A minibinder against a VapC family toxin

The starting design was a 65-residue minibinder that laid three helices and a short C-terminal strand against its target, a type II toxin-antitoxin system VapC family toxin from a Deltaproteobacteria bacterium. All structures and outcomes described here were computed, not measured.

Target sequence: MIFVTDTHPLVFWASNRKQRLGKRARRIFQQVEQGRHSIIVAVIVLEETARLVEKKVVRLAVPFRRWAEELDRSANFQVQPYTIEILLESVALVAIRDPADRAIVATARHLRCPLITADDVIQDAKWVDTVWE

Starting binder sequence: MVTPEEFRRNLEEQRAELEEQLANAEGMSPDERRRLRELLEIVERGLDKPSFAAVFSLFRITIND

Predicted complex (target, then binder):
């Protein structure tokens, strides 16, 4: 099965904080490591990760350029560009004020894939199917 | 931990599932068929790439408390 990830789930999974993942989200990432599922990373998620590095909220084992390129080259993750089709999905999401959240939800809606997110607002709004616990 | 061969077989199963959905597409809209083909292309691109386990140490993130 194919999922879209929010920024924080990806960061938790790639870190020593995997316990911060919801139970279902953690199992999905484990299955992605096995090739049983695939995860799509909207390109805005990579931008948000770069900002976390700039703010020293996180550190990467390698420079961000190499980190992003190797993630994109892995079979487990597919970086999804911000296409015109996804932009058009995002235009309809007027209630989402955060531009990154809007782009991430639009990506999941365009692909009709569940979004891995802990965000209660996104979960409750039902713009897309969500997975966490 | 799965081997590279096990990882590839599991990814091939994902491809086969999407191919089955496309084969059972009776009554499927052109947009839904295009979406499934887009997802199939995503999985097929992965079949030509190494698994994350092969590069795991490069992806490590340290969260600063």
């Amino acid at each position: 099965m194919i999922f879209v990830t929010d920024t924080h789930p990806l960061v938790f999974w790639a870190s020593n904080r995997k316990q911060r993942l919801g139970k279902r989200a953690r199992r999905i990432f484990q299955q992605v490591e096995q090739g049983r599922h695939s995860i799509i990373v909207a390109v805005i998620v990579l931008e948000e990760t770069a900002r976390l590095v700039e703010k020293k909220v996180v550190r990467l084992a390698v420079p961000f350029r190499r980190w992003a390129e190797e993630l994109d080259r892995s079979a487990n993750f597919q970086v999804q560009p911000y296409t015109i089709e996804i932009l058009l999905e995002s235009v309809a999401l007027v209630a989402i004020r955060d531009p990154a959240d809007r782009a991430i939800v639009a990506t999941a809606r365009h692909l009709r894939c569940p979004l891995i997110t802990a965000d209660d607002v996104i979960q409750d709004a039902k713009w897309v199917d969500t997975v966490w616990e | 931990m799965v081997t590279p061969e096990e990882f590839r077989r599991n990814l091939e199963e994902q491809r086969a599932e999407l191919e089955e959905q496309l084969a059972n597409a009776e009554g499927m809209s052109p947009d839904e068929r295009r979406r499934l083909r887009e997802l199939l292309e995503i999985v097929e691109r992965g079949l030509d790439k190494p698994s994350f386990a092969a590069v795991f140490s490069l992806f490590r993130i340290t969260i600063n408390d």

The binder's first helix sat over target Gln34 to Arg36, its second by target Ile2, Ile40 and Arg112, and its third by target Trp13 and Trp67. Its strand paired with the target backbone around Arg59.

Trial 1. The predicted effect of Asn10Trp, Ile61Phe and Thr62Gln on binding was strongly detrimental. Binder Asn10, in the first helix, had hydrogen-bonded to the backbone of target Gln34. On the binder's strand, Thr62 had paired with target Arg59, and Ile61 had nestled among target Val11, Ala14, Val58, Leu60 and Trp67. The variant could not be placed reliably, so crowding by the larger side chains was only a possible cause.

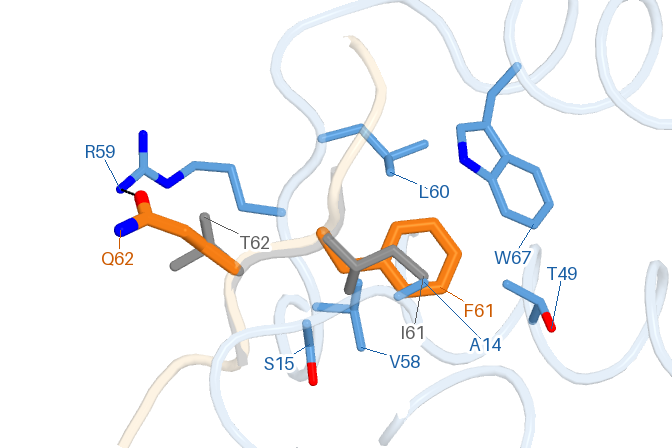
Ile61Phe and Thr62Gln by target Ala14, Arg59 and Trp67, with old side chains gray, new ones orange and target residues blue. Each close-up shows one of several predicted models, with close polar atoms joined by dashes; only those that persist from model to model count as bonds in the text.

Trial 2. Predicted affinity after Phe52Pro, Phe56Tyr and Leu58Arg, all in the third helix, stood above that of the starting design. Binder Phe56 had only grazed target Lys18, whereas tyrosine lay against target Trp13, Asn16 and Lys18. This may have offset the contact with target Trp13 given up at binder position 52. Binder Arg58 found no lasting partner. The variant became the running best.

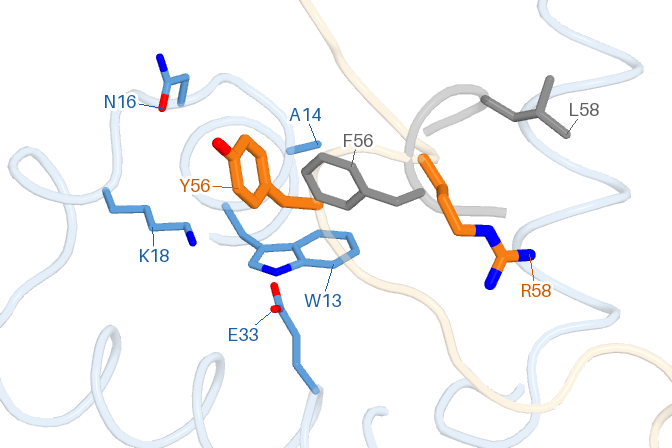
Phe56Tyr and Leu58Arg with target Trp13, Asn16 and Lys18, the old binder laid onto the new pose.

Trial 3. With Ile42Leu and Gly46Glu in the second helix, modelled binding went down sharply. Binder Ile42 had rested on target Ile40 and Gln78, and Gly46 had brushed target Ala75. No dependable complex emerged; the glutamate may have lacked room.

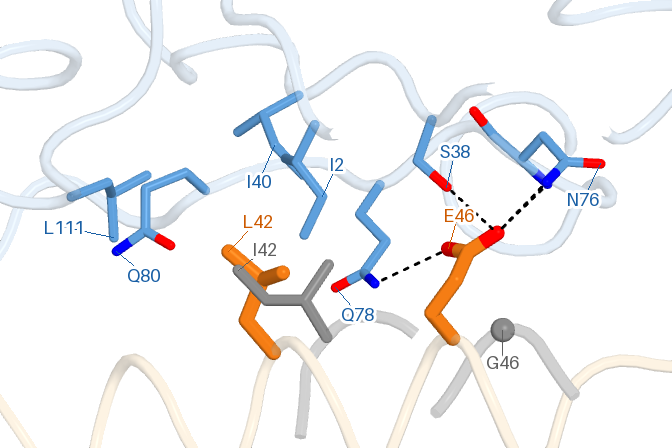
Ile42Leu and Gly46Glu near target Ile40, Asn76 and Gln78.

Trial 4. The substitutions Asn10Asp, Leu39Arg and Lys49Met registered a large fall in predicted affinity. Binder Asn10 had bonded to target Gln34, Leu39 had touched target Ile2 and Cys113, and Lys49 had reached from a loop to the backbone of target Asp72, Ser74 and Phe77. Methionine cannot donate lysine's hydrogen bonds, but the variant's placement was too uncertain to assign a cause.

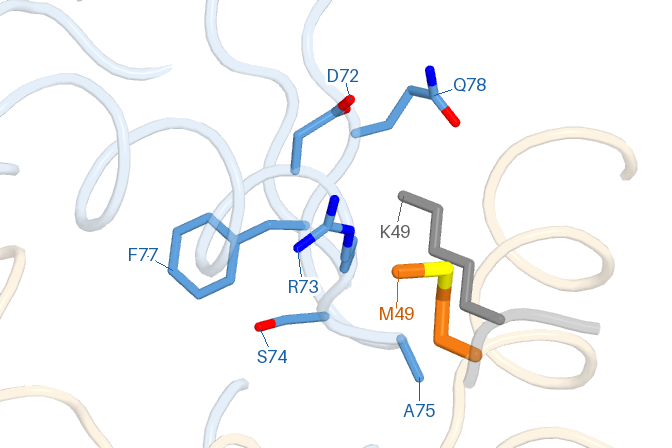
Lys49Met near target Asp72, Ser74 and Phe77, the variant laid onto the earlier design's pose.

Trial 5. The computed effect of Phe7Ala, Arg35Ser and Glu38Arg on binding was highly unfavorable. In the first helix, binder Phe7 had covered target Glu33 to Gly35, Ala75 and Asn76, a surface that alanine hardly reached. Binder Ser35 and Arg38 both hydrogen-bonded to target His110, so the missing ring seemed the likeliest cause, although it was not tested alone.

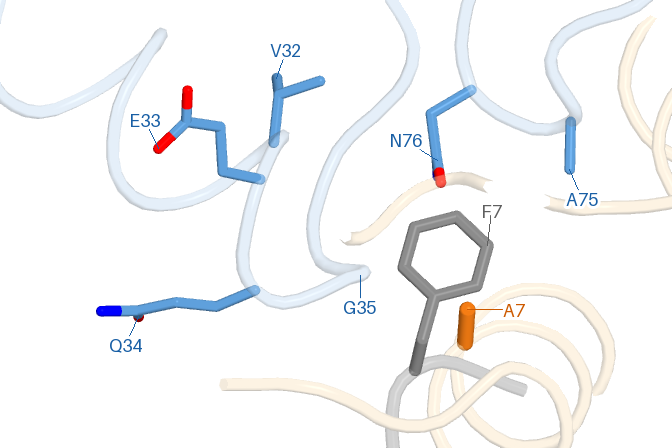
Phe7Ala beside target Glu33, Gly35 and Asn76.

Trial 6. Expected affinity after Tyr56Asn and Ile61Ser stood below that of the running best. Binder Asn56 hydrogen-bonded to target Glu33 but lacked the ring's contacts with target Trp13, Asn16 and Lys18. Binder Ser61 only skimmed the hydrophobic patch that isoleucine had occupied. Lost nonpolar contact at either site could explain the decline.

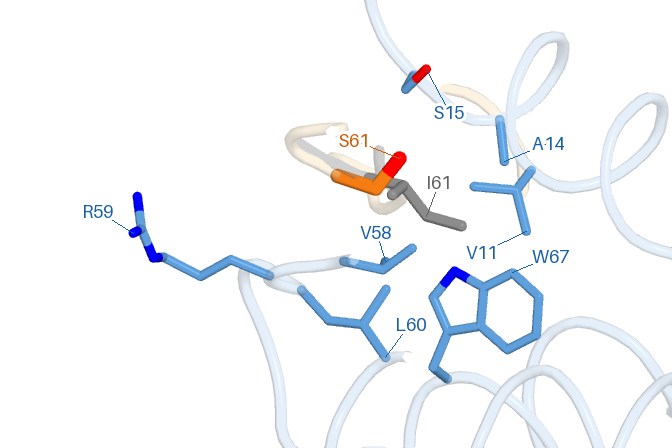
Ile61Ser among target Val11, Val58, Leu60 and Trp67.

Trial 7. With Leu39Asp, Ile42Phe and Phe59Leu, predicted binding went up. Binder Phe42 kept isoleucine's contacts with target Ile40 and Gln78 and extended to target Ile2, Ser38 and Asn76. That wider coverage may have compensated for binder Asp39, which scarcely met the target. Binder Leu59 still lay against target Trp13, Glu70 and Leu71. All three substitutions were carried forward.

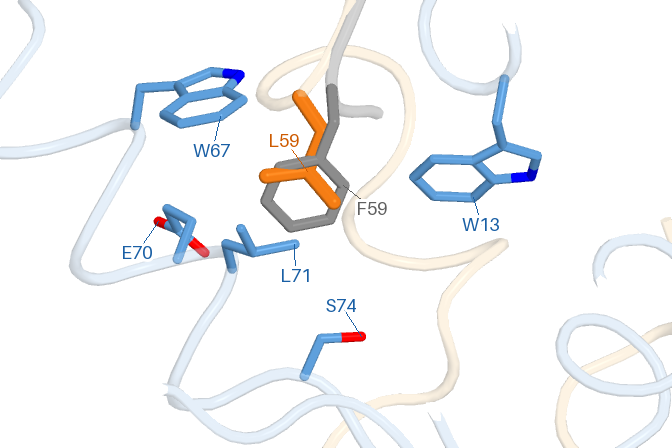
Phe59Leu beside target Trp13, Trp67, Glu70 and Leu71.

Trial 8. The pair Val2Gln and Phe7Arg brought a steep drop in computed affinity. Binder Val2 had leaned on target Gln34, and Phe7 on target Glu33 to Gly35 and Ala75. No trustworthy arrangement was found for the variant, but the result, like trial 5, suggested that this surface suited a large nonpolar side chain.

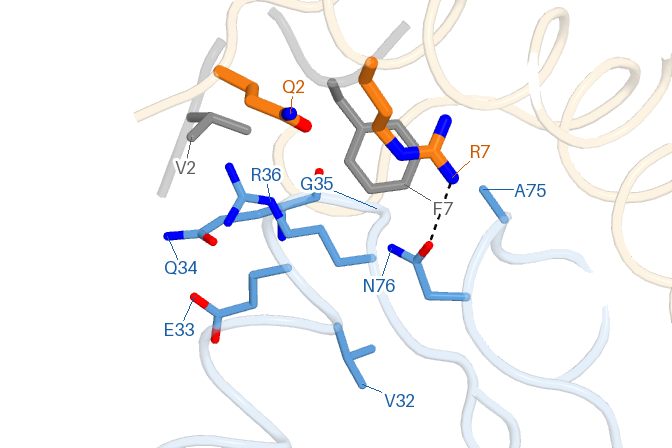
Phe7Arg and Val2Gln near target Glu33, Gln34 and Ala75.

Trial 9. The predicted effect of Glu41Ala and Lys49Arg on binding was favorable. Binder position 41 had no persistent target contact before or after. Binder Lys49 had by now only rested against target Ser74 and Ala75; arginine kept this and hydrogen-bonded to the backbone of target Arg73. Nearby, binder Arg45 gained bonds to the backbone of target Asp72, Ser74 and Phe77. Arginine's several donors suit exposed carbonyls, which may explain the gain. This variant became the running best.

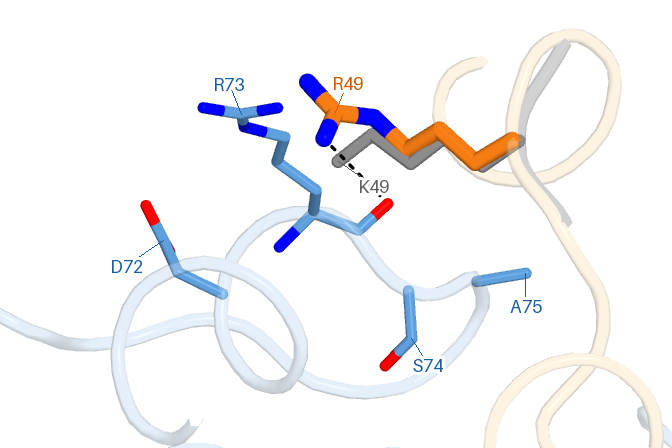
Lys49Arg alongside target Asp72 to Ala75.

Trial 10. Modelled affinity after Phe42Leu, Arg45Asn and Tyr56His stood far below that of the running best. Binder Leu42 no longer reached target Ile40, Asn76 or Phe77. Binder Asn45 lost arginine's hydrogen bonds and its salt bridge to target Asp72, while His56 fell away from target Trp13. Any of these smaller side chains could have contributed.

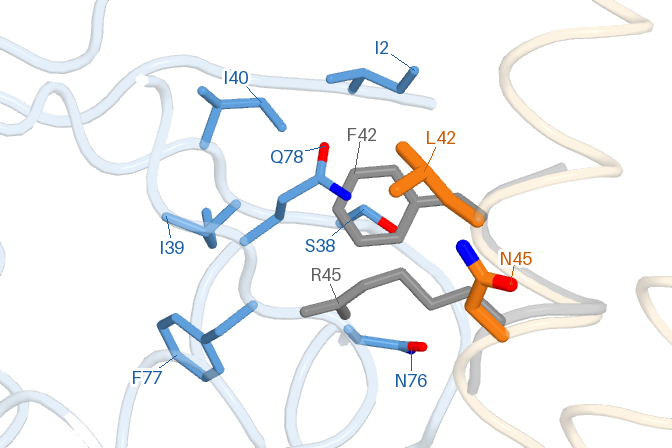
Phe42Leu and Arg45Asn near target Ile2, Ile40 and Phe77.

Trial 11. With Pro50Glu and Ser57Asp, expected binding went down. Binder loop position 50 kept its backbone bond to target Ala75, and position 57 stayed at the fringe of target Ala61. The contacts did not explain the loss, though proline's rigidity may have mattered.

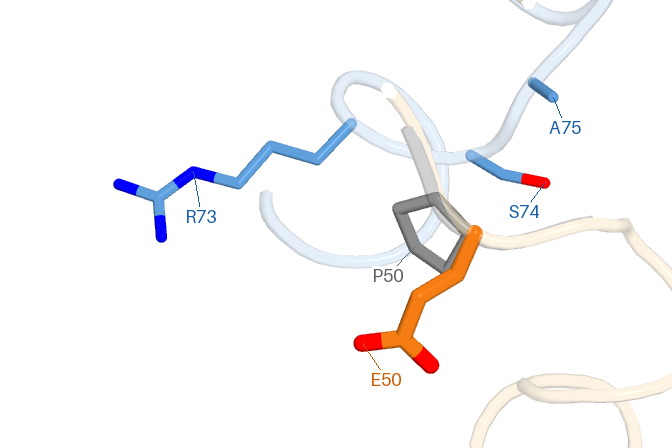
Pro50Glu next to target Arg73, Ser74 and Ala75.

Trial 12. Val55Thr and Arg60His together registered much lower predicted affinity. Binder position 55 remained only marginally in touch with target Glu70 and Ser74. Binder His60, just before the strand, kept the backbone pairing with target Ala61 and added a bond to target Ala14. Elsewhere, binder Arg45 and Arg49 lost contacts with target Ser74, but these shifts did not clearly account for so large a fall.

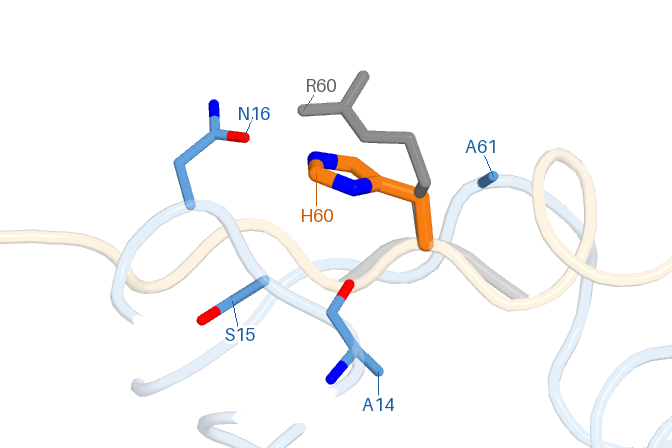
Arg60His near target Ala14, Ser15 and Ala61.

Trial 13. The modelled effect of Arg49Met, Arg58Asp and Ile61Arg on binding was severely detrimental. The substitutions removed the donor to target Arg73, put an acid where binder Arg58 had come to form a salt bridge with target Glu70, and brought charge to the hydrophobic patch around target Leu60. Each was a plausible cost, but the variant's position remained unresolved.

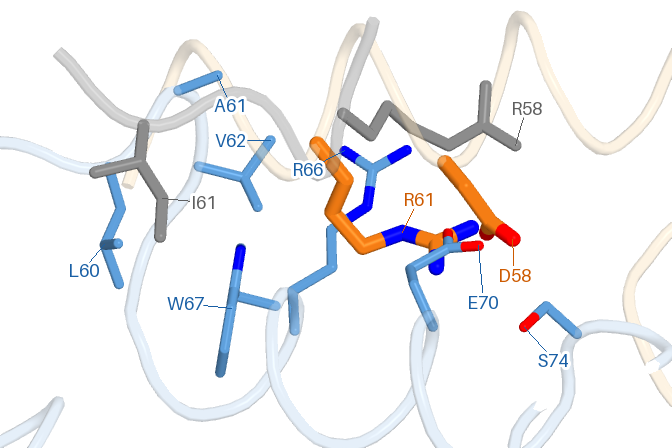
Ile61Arg and Arg58Asp near target Leu60, Trp67 and Glu70, the variant laid onto the earlier design's pose.

Trial 14. Predicted affinity after Glu38Met and Ser57Glu stood about level with that of the running best. Binder Met38 settled against target Ile2, which glutamate had only grazed, and Glu57 stayed peripheral to target Ala61. The added contact brought no evident net benefit, and neither substitution was kept.

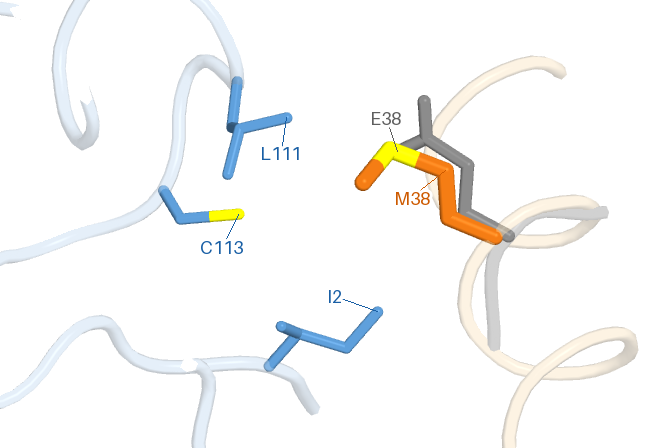
Glu38Met beside target Ile2, Leu111 and Cys113.

Trial 15. With Arg34Phe, Glu38Arg and Arg58Glu, computed binding went down steeply. Binder Phe34 removed a like-charge pairing with target Arg112, and Arg38 bonded to the backbone of target Leu111 and Arg112. Binder Glu58 formed a salt bridge with target Arg66 but now faced the like charge of target Glu70. That repulsion may have outweighed the new contacts, although it was not isolated.

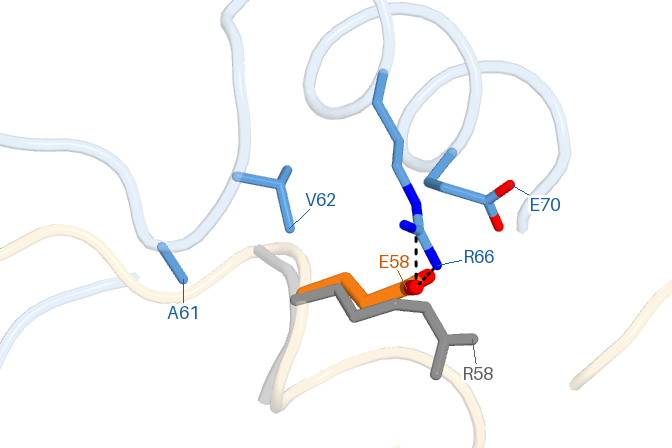
Arg58Glu near target Val62, Arg66 and Glu70.

Trial 16. The substitutions Met1Phe, Arg34Lys and Arg58Phe gave lower predicted affinity. Binder Phe1 added contact with target Trp13, while Lys34 let go of target Arg112. Binder Phe58 lay against target Arg66 and Glu70 but could not form arginine's salt bridge, a possible reason for the decline.

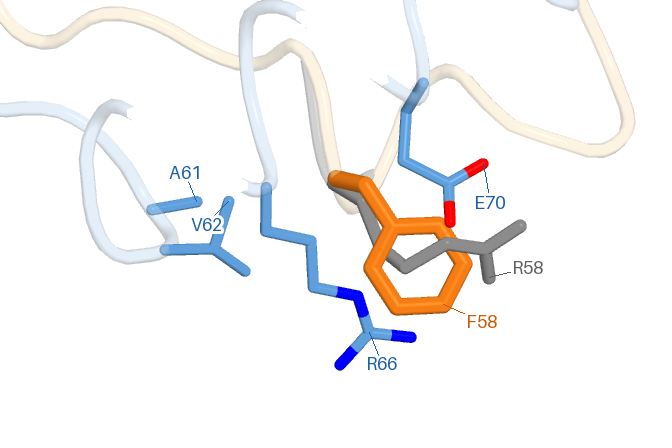
Arg58Phe beside target Val62, Arg66 and Glu70.

The best design overall came from trial 9 and was predicted to bind far better than the start, with a confidently modelled interface. It carried Leu39Asp, Glu41Ala, Ile42Phe, Lys49Arg, Phe52Pro, Phe56Tyr, Leu58Arg and Phe59Leu.

Final binder sequence: MVTPEEFRRNLEEQRAELEEQLANAEGMSPDERRRLREDLAFVERGLDRPSPAAVYSRLRITIND

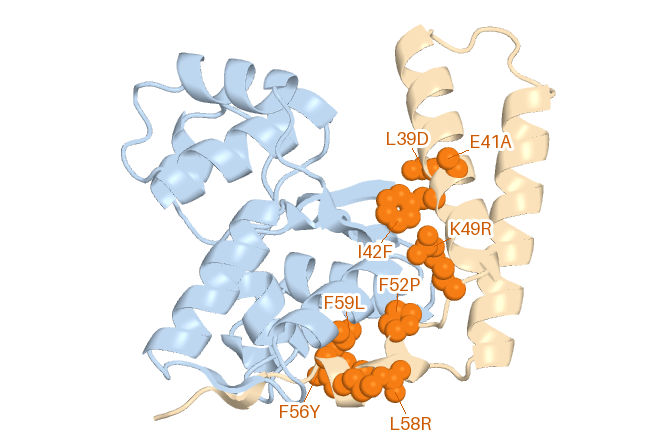
The whole final complex, with the target pale blue, the binder pale orange and side chains that differ from the start as orange spheres.

Because substitutions always came in groups, preferences at single positions remained inferences. The predictions favored aromatic binder residues on broad target surfaces: Phe7 over target Glu33 to Gly35, Phe42 across target Ile2 and Ile40, and Tyr56 against target Trp13. They also favored aliphatic side chains, with binder Leu59 by target Leu71 and Ile61 by target Leu60, on a strand paired with the target backbone. Arginine suited binder positions 45 and 49, facing the target backbone from Asp72 to Phe77, and position 58, facing target Glu70. The predictions disfavored designs that shrank those three aromatic residues, replaced Pro50, took the positive charge from positions 45, 49 or 58, or made position 61 polar, charged or bulkier.